Q: What are the target and the starting design?

The target, a Chryseobacterium GLPGLI family protein: MKFFISIFIFGSALISAQQTKILGDFSMKASSYSAKVFEKSDLNIYYQFKFLKDAKISQNPREGLCVLQIGENYSKFSDTKTLAKDSLSEKFSHLESVGVKEMNQLFTYNPLWTMESLKSTVDKKVTYQKRYKTKYEYEEIQSELKWQLHNESKKILDYSCKKATVKYRGREFIAWYTMEVPINNGPYVFEGLPGLILELEDSQNKYHFIAVRIDKKPMDIYLRNDKEILRISRAKFREVEKTYHDNPGAFHGKAVNEDGSPMVVKSKPLLYDPFELE

The starting minibinder: MRVKLIAEQHGDEYELDAFDADTGEDTGITFYYMYDLDEENHVIQQKGKKEYETFQTYNQLLAYAVEVVQNS

Structure prediction before any mutation:
């Protein structure tokens, strides 16, 4: 939070209130909502997610909560705030318009892990969705992960876990899995061990998932299928992702400046250090 | 003037058009705004301006937009 900006804003709002006697009104046409439900989960694993965006700026990771939903034929991994925001969006899609109250409710849910991944246990297909202004979808056939097994042990959620390591798309990962839950699954795309992965971390401590709760409450395993979702290849998505980080302003705004350059809401390049380096 | 703001959503970005709430007349003033997940704040830019402003709450962003319209 930028404290100085908050103080300046209070001063400006006070001056504005003295100069204006009538405050305005706000409305927005409610957005549509469409989703395909594949099945209900019969097991859910909640992972605390810790993310260190830029160690040069801060050593304090951001924290979020993700869920792995496991059903008979599918599993899905996503940030719980994505699910909560979708639930509100579905509710509001039945309104003709939304006001300030509804907008504030939507802005309560700010996911940290912004990729959604749906794994098919039958055909090894993974479908991914991620938003950079527009939502993109791509698929691939999941490659077999080549785990190295180690002898180290520890307990997570009172389960005995063993250590394994893997190289995945340019990063080294450490996983802790339990044979006491004999389910071949884990956070994101990680699987291929003789038990459930309860902890996953990269070797540079940038990404960390650790299981904090397991329950059997049925939940819809779904993907959005709104008409505006763009279906592209993984290679094209990686180009989109890099372009966004190199020039995020080019993704935002419809207008141009007087010299023909694009108007930008946010123009500075972003650090590009993605989960998948390859 | 009493200001009415009407938004249109384009993905995770919003276009905000300002009207005279009593007459319905278009002021010709437009803003683009978004919530920045990385900085955890609301960002707004008036169409045609290079500078942008940030706010901790959406209500502060809307109050700013109203003020800009009223002072134009």
């Amino acid at each position: 939070m930028k404290f100085f900006i908050s103080i300046f804003i209070f001063g400006s709002a006070l001056i504005s209130a003295q100069q204006t006697k009538i405050l305005g009104d706000f409305s927005m046409k409610a957005s549509s909502y469409s989703a395909k439900v594949f099945e209900k989960s019969d097991l859910n694993i909640y992972y605390q997610f810790k993310f260190l965006k830029d160690a040069k700026i801060s050593q304090n990771p951001r924290e979020g909560l993700c869920v792995l939903q496991i059903g008979e034929n599918y599993s899905k991994f996503s940030d719980t705030k994505t699910l909560a925001k979708d639930s509100l969006s579905e509710k509001f899609s039945h309104l003709e318009s939304v006001g300030v109250k509804e907008m504030n409710q939507l802005f309560t849910y700010n996911p940290l892990w912004t990729m959604e991944s749906l794994k098919s246990t039958v055909d090894k297909k993974v479908t991914y969705q991620k938003r950079y202004k527009t939502k993109y979808e791509y698929e691939e056939i999941q490659s077999e992960l080549k785990w190295q097994l180690h002898n180290e042990s520890k307990k997570i959620l009172d389960y005995s876990c063993k250590k394994a390591t893997v190289k995945y798309r340019g990063r080294e990962f450490i996983a802790w899995y339990t044979m006491e839950v004999p389910i071949n699954n884990g956070p994101y795309v990680f699987e291929g061990l003789p038990g459930l992965i309860l902890e996953l971390e990269d070797s540079q401590n940038k990404y960390h998932f650790i299981a904090v709760r397991i329950d059997k409450k049925p939940m819809d395993i779904y993907l959005r299928n709104d008409k505006e979702i763009l279906r592209i290849s993984r290679a094209k998505f990686r180009e989109v992702e890099k372009t966004y980080h190199d020039n995020p302003g080019a993704f935002h705004g419809k207008a141009v400046n007087e010299d023909g350059s694009p108007m930008v809401v946010k123009s500075k390049p972003l650090l590009y250090d993605p989960f998948e380096l390859e | 003037m009493r200001v009415k703001l009407i938004a249109e959503q384009h993905g995770d970005e919003y276009e905000l058009d300002a009207f005279d709430a009593d007459t319905g007349e278009d002021t010709g003033i437009t803003f683009y705004y978004m919530y920045d997940l990385d900085e955890e704040n609301h960002v707004i830019q008036q169409k045609g301006k290079k500078e942008y402003e940030t706010f901790q709450t959406y209500n502060q962003l809307l109050a700013y937009a109203v003020e800009v319209v009223q002072n134009s």

A: The binder's first strand pairs with the backbone of target D25 and S27. Its sheet and helix cover a hydrophobic patch of target F26, M28, V100, M103 and F107, with salt bridges nearby. All structures and binding outcomes here are computed, not measured.

Q: Are binder mutations I6→V and L62→A predicted to be favourable for binding?

A: Strongly unfavourable. I6 only grazes target S27, whereas L62, on the helix, rests against target F26 and V100. No reliable pose emerges. Lost hydrophobic cover is a plausible cause, though the two mutations aren't separated.

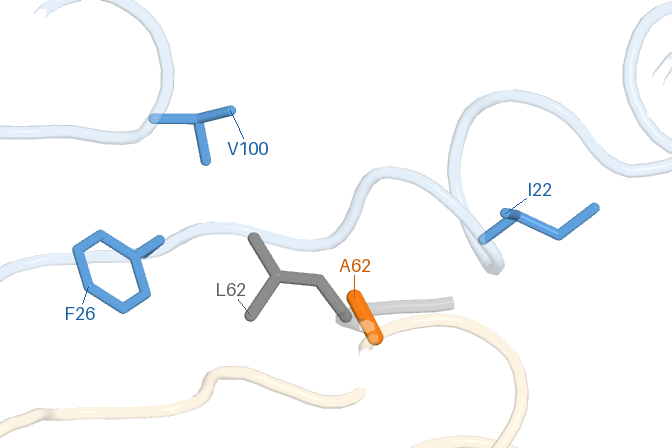
L62→A beside target I22, F26 and V100, with the old side chain gray, the new one orange and target residues blue. Here and below, any dashes link polar atoms that lie close in one sampled model; the text follows the consensus of the predictions, so the two can differ.

Q: Do A7→W and H10→E leave predicted binding better or worse?

A: Much worse, with no dependable pose. Both lie on the first strand, where A7 nestles against target F26 and M28 and H10 hydrogen-bonds to target K254. Tryptophan may be too bulky for alanine's place.

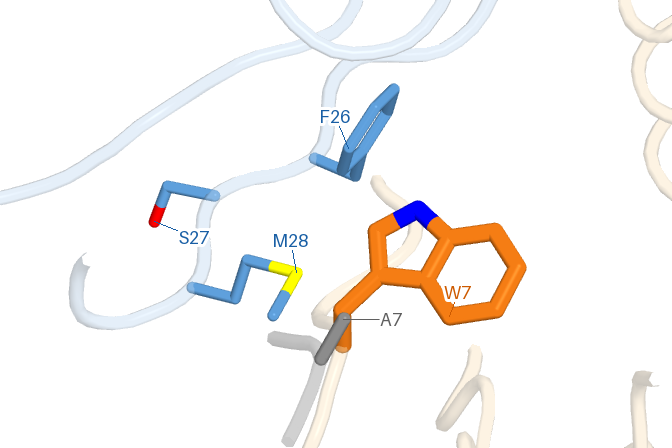
A7→W with target F26, S27 and M28.

Q: Is the M34→F, Y58→F mutant a predicted downgrade?

A: No, an upgrade, and it becomes the baseline. On the third strand, F34 keeps methionine's contacts with target H252 and V265 and adds K266. On the helix, F58 retains target F26, M103, N104 and F107 and adds V100. Shedding the hydroxyl may suit this greasy patch, though either mutation could be responsible.

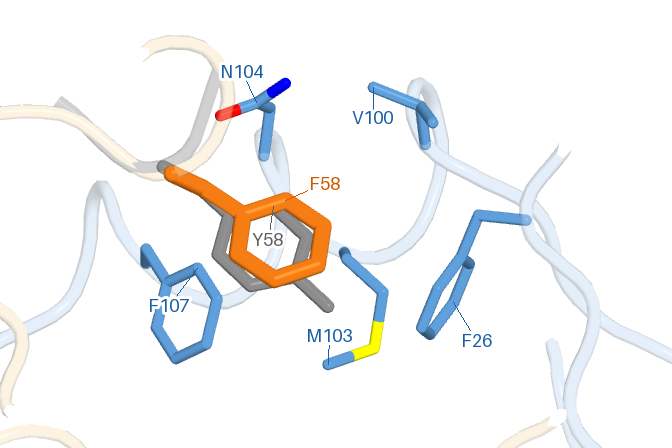
Y58→F among target F26, V100, M103, N104 and F107.

Q: Are N41→H and K47→E expected to be favourable?

A: Favourable, so both join the baseline. Position 41, on the fourth strand, makes no lasting target contact either way. In the loop, K47 has none by now, and E47 just brushes target K254. Removing a positive charge near that lysine might help, but the contacts explain little.

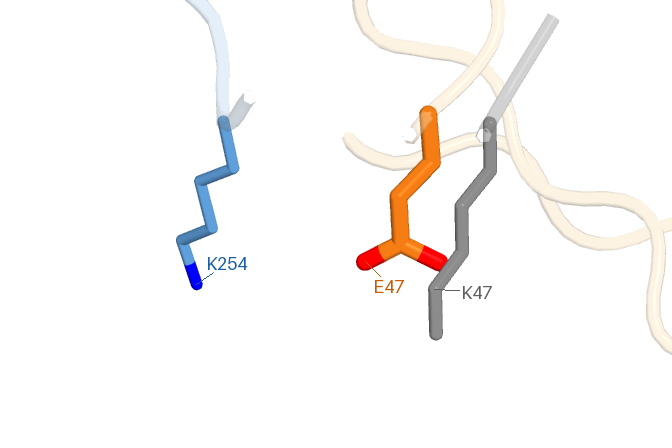
K47→E near target K254.

Q: With E40→D and F58→W, is modelled binding better or worse than the baseline's?

A: Worse. The shorter D40, on the fourth strand, keeps the salt bridge to target R62 but no longer packs against it. W58 stays on the hydrophobic patch but loses target N104. Either loss could matter.

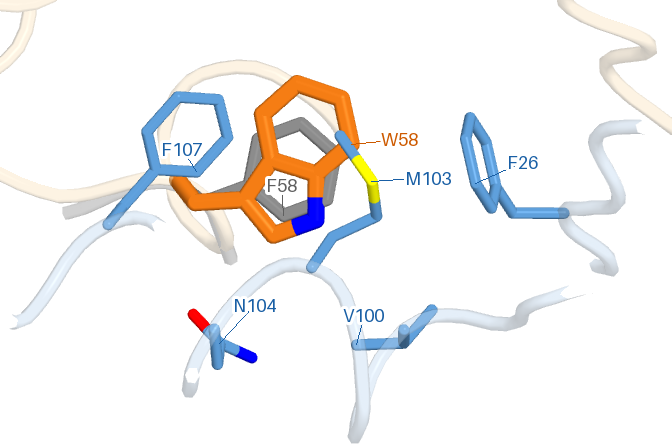
F58→W among target F26, V100, M103, N104 and F107.

Q: Should E13→K with L62→D count as a predicted downgrade?

A: Yes, a large one, without a credible pose. E13, on the second strand, forms a salt bridge with target K133 and hydrogen-bonds to target H252 and the G253 backbone. Lysine would face a like charge, while D62 would put a charge against target F26 and V100.

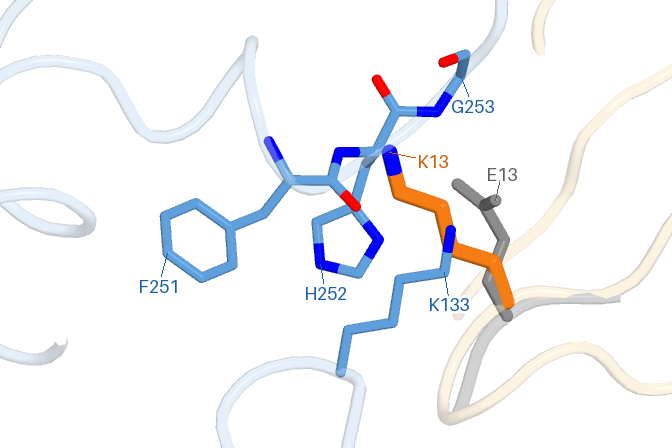
E13→K, laid onto the earlier pose, with target K133, F251, H252 and G253.

Q: Do the predictions favour E13→Y with L62→I?

A: No, they are strongly unfavourable. Y13 gives up the salt bridge and hydrogen bonds, only skimming target H252 and A255. I62 keeps target F26 but loses V100, and the pose shifts. Leucine's shape may matter as well as its hydrophobicity.

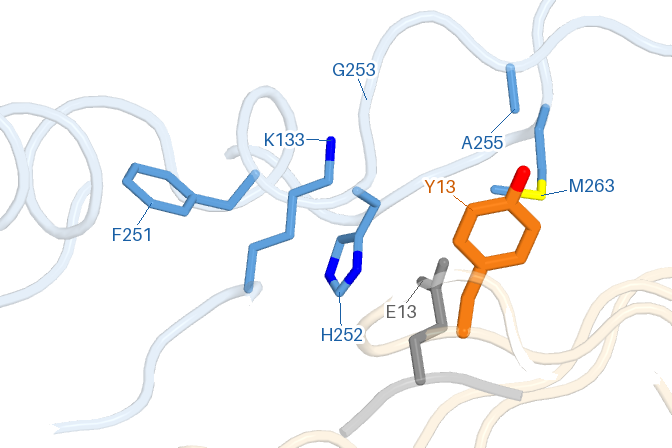
E13→Y with target K133, F251, H252, G253, A255 and M263.

Q: Should V3→Y and Y14→V bind better or worse in the model?

A: Far worse. V3's backbone hydrogen bond to target D25 dwindles to a glancing contact. On the second strand, Y14 spans target M28, M103 and F107, but valine reaches only M28. Both the strand pairing and the patch's cover appear to suffer.

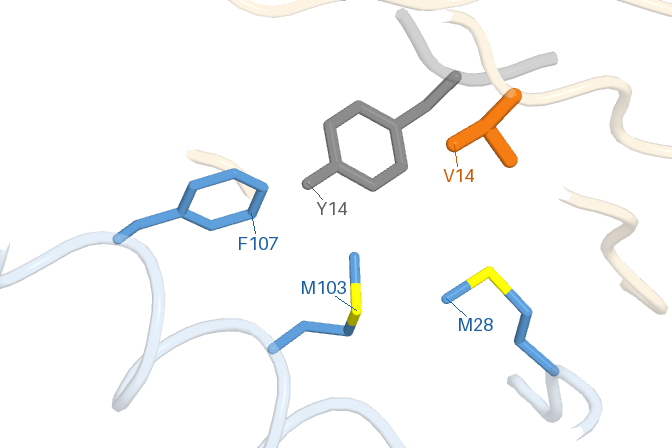
Y14→V with target M28, M103 and F107.

Q: Is the A7→I, E47→N mutant expected to be a step down?

A: Yes, a steep one. I7 keeps alanine's contacts, and N47 trades a light touch on target K254 for a hydrogen bond to the target V256 backbone. However, binder L16, Y35 and F58 lose target F26, F107 and V100, respectively. Extra bulk at 7 may disturb the surrounding packing.

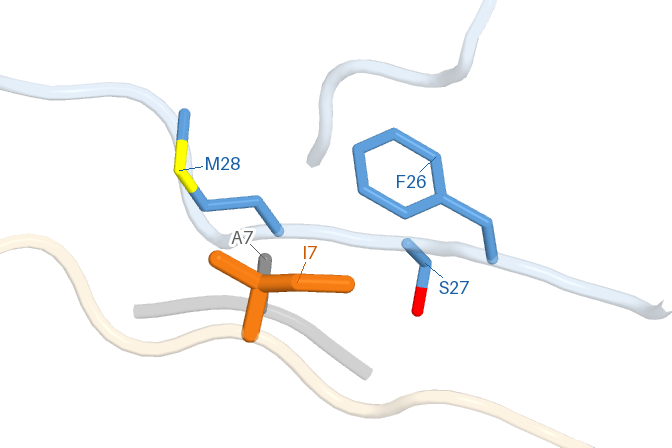
A7→I with target F26, S27 and M28.

Q: Are I6→A and Y35→V computed to be favourable or unfavourable?

A: Unfavourable. Position 6 grazes target S27 either way. On the third strand, Y35 lies against target F107 and N110, whereas valine reaches only F107. Binder L16 also loses target F26. Thinner packing may outweigh new hydrogen bonds to the target K254 backbone.

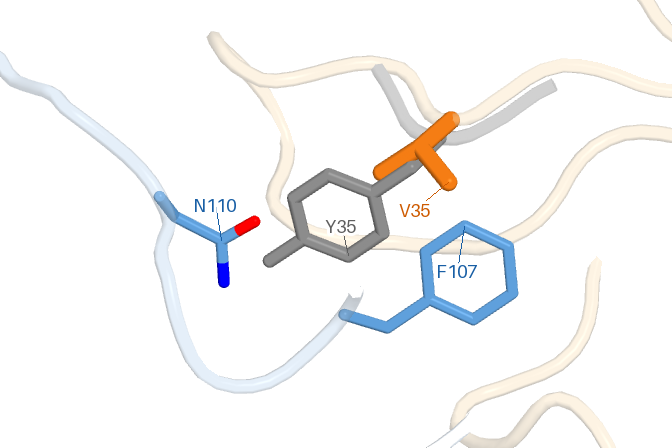
Y35→V with target F107 and N110.

Q: Do L5→K and F34→N improve or worsen predicted binding?

A: They worsen it greatly. L5's backbone pairs with target D25 and S27, but K5 holds no stable contact. N34 replaces packing on target H252 with a hydrogen bond. The pose moves and binder D12 loses target R131 and K133, suggesting that one or both hydrophobic residues help seat the sheet.

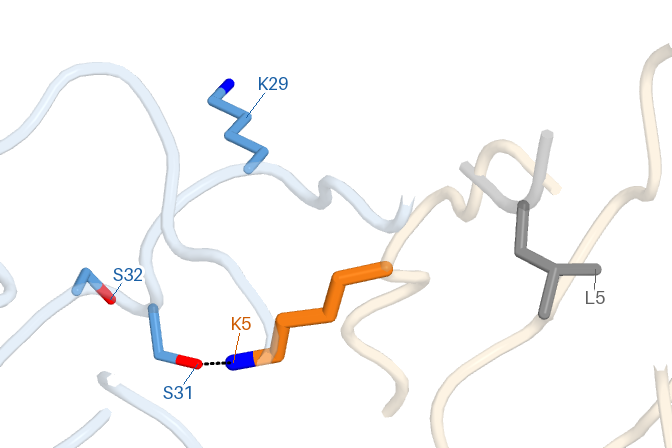
L5→K, with the old binder laid onto the new pose, near target K29, S31 and S32.

Q: Would Y33→F with H42→F be a downgrade in the predictions?

A: No, an upgrade, and both carry forward. These residues, on the third and fourth strands, touch target F107 before and after, and binder Q9 regains packing on target M28. Less polar rings plausibly suit F107, though neither mutation is tested alone.

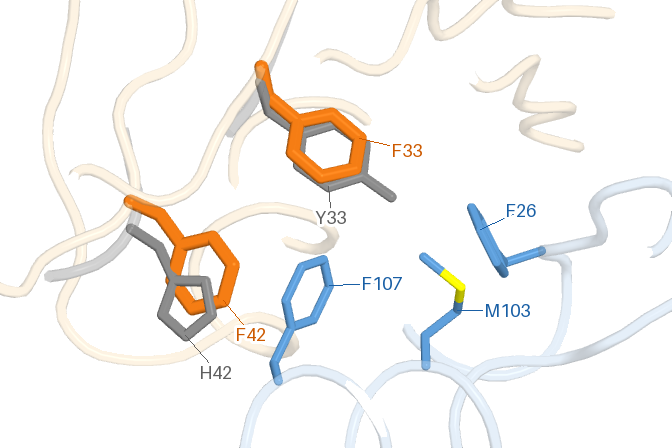
Y33→F and H42→F with target F26, M103 and F107.

Q: Does the model find F58→L and L62→N favourable?

A: Markedly unfavourable. L58 keeps target V100 and M103 but loses F26, N104 and F107. N62 gives up its packing and merely skims target G24, D25 and F26. The helix seems to lose much of its grip on the patch.

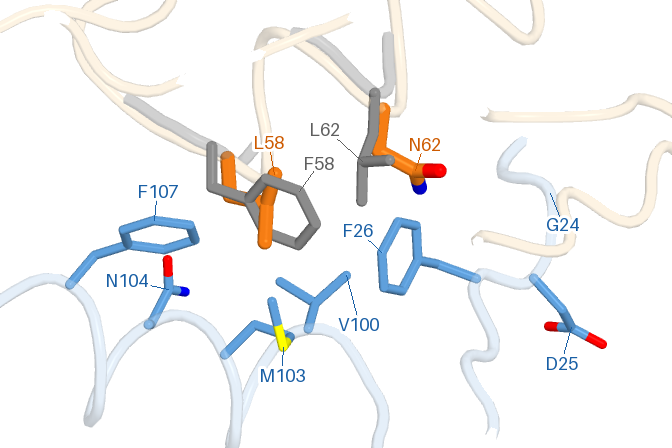
F58→L and L62→N with target G24, D25, F26, V100, M103, N104 and F107.

Q: Is binding expected to be better or worse with L5→M and F42→V?

A: Worse. M5 preserves the strand pairing and adds target F26, while V42 still touches target F107. Binder Q9, K50 and L62 lose target M28, M263 and V100, respectively. Valine may cover F107 less well, but gains elsewhere leave the cause unclear.

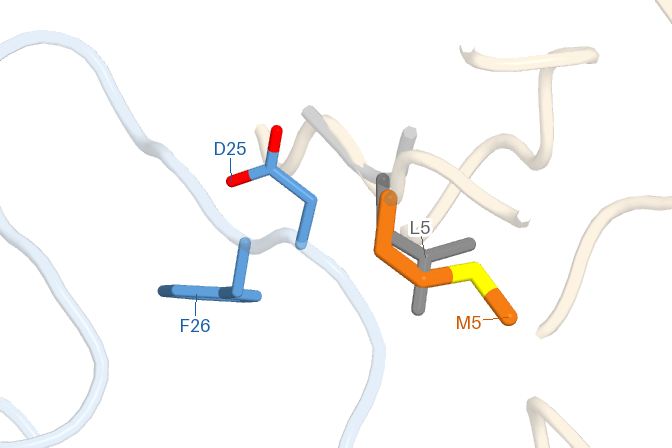
L5→M with target D25 and F26.

Q: Which design comes out best overall?

A: The one combining Y33→F, M34→F, N41→H, H42→F, K47→E and Y58→F. It is predicted to bind far better than the start, with a confidently modelled interface.

Its sequence: MRVKLIAEQHGDEYELDAFDADTGEDTGITFYFFYDLDEEHFVIQQEGKKEYETFQTFNQLLAYAVEVVQNS

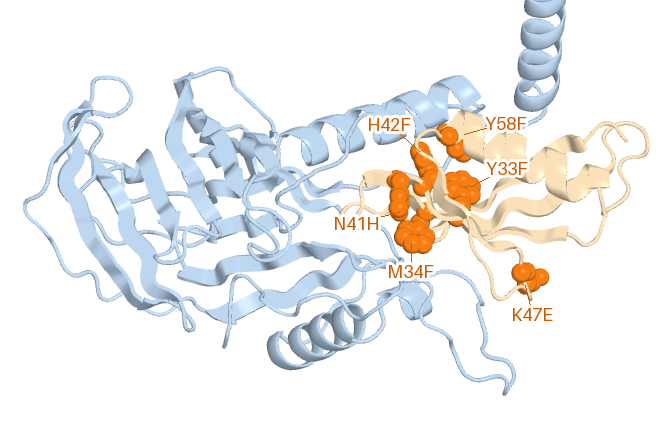
The final complex, with the target pale blue, the binder pale orange and side chains that differ from the start as orange spheres.

Q: What does this target want from a binder?

A: The predictions favour hydrophobic cover over target F26, M28, V100, M103 and F107. On the binder, that means phenylalanine at 33, 42 and 58, tyrosine at 14 and 35, and leucine at 62. They also favour L5 and a small A7 on the pairing strand, F34 against target H252, and glutamates at 13 and 40 facing target K133 and R62.

Since mutations come in pairs, individual preferences are inferences. The predictions argue against bulk at 7, lysine at 5, polar residues at 34 or 62, losing the acid at 13, shrinking the aromatics, and enlarging 58 to tryptophan.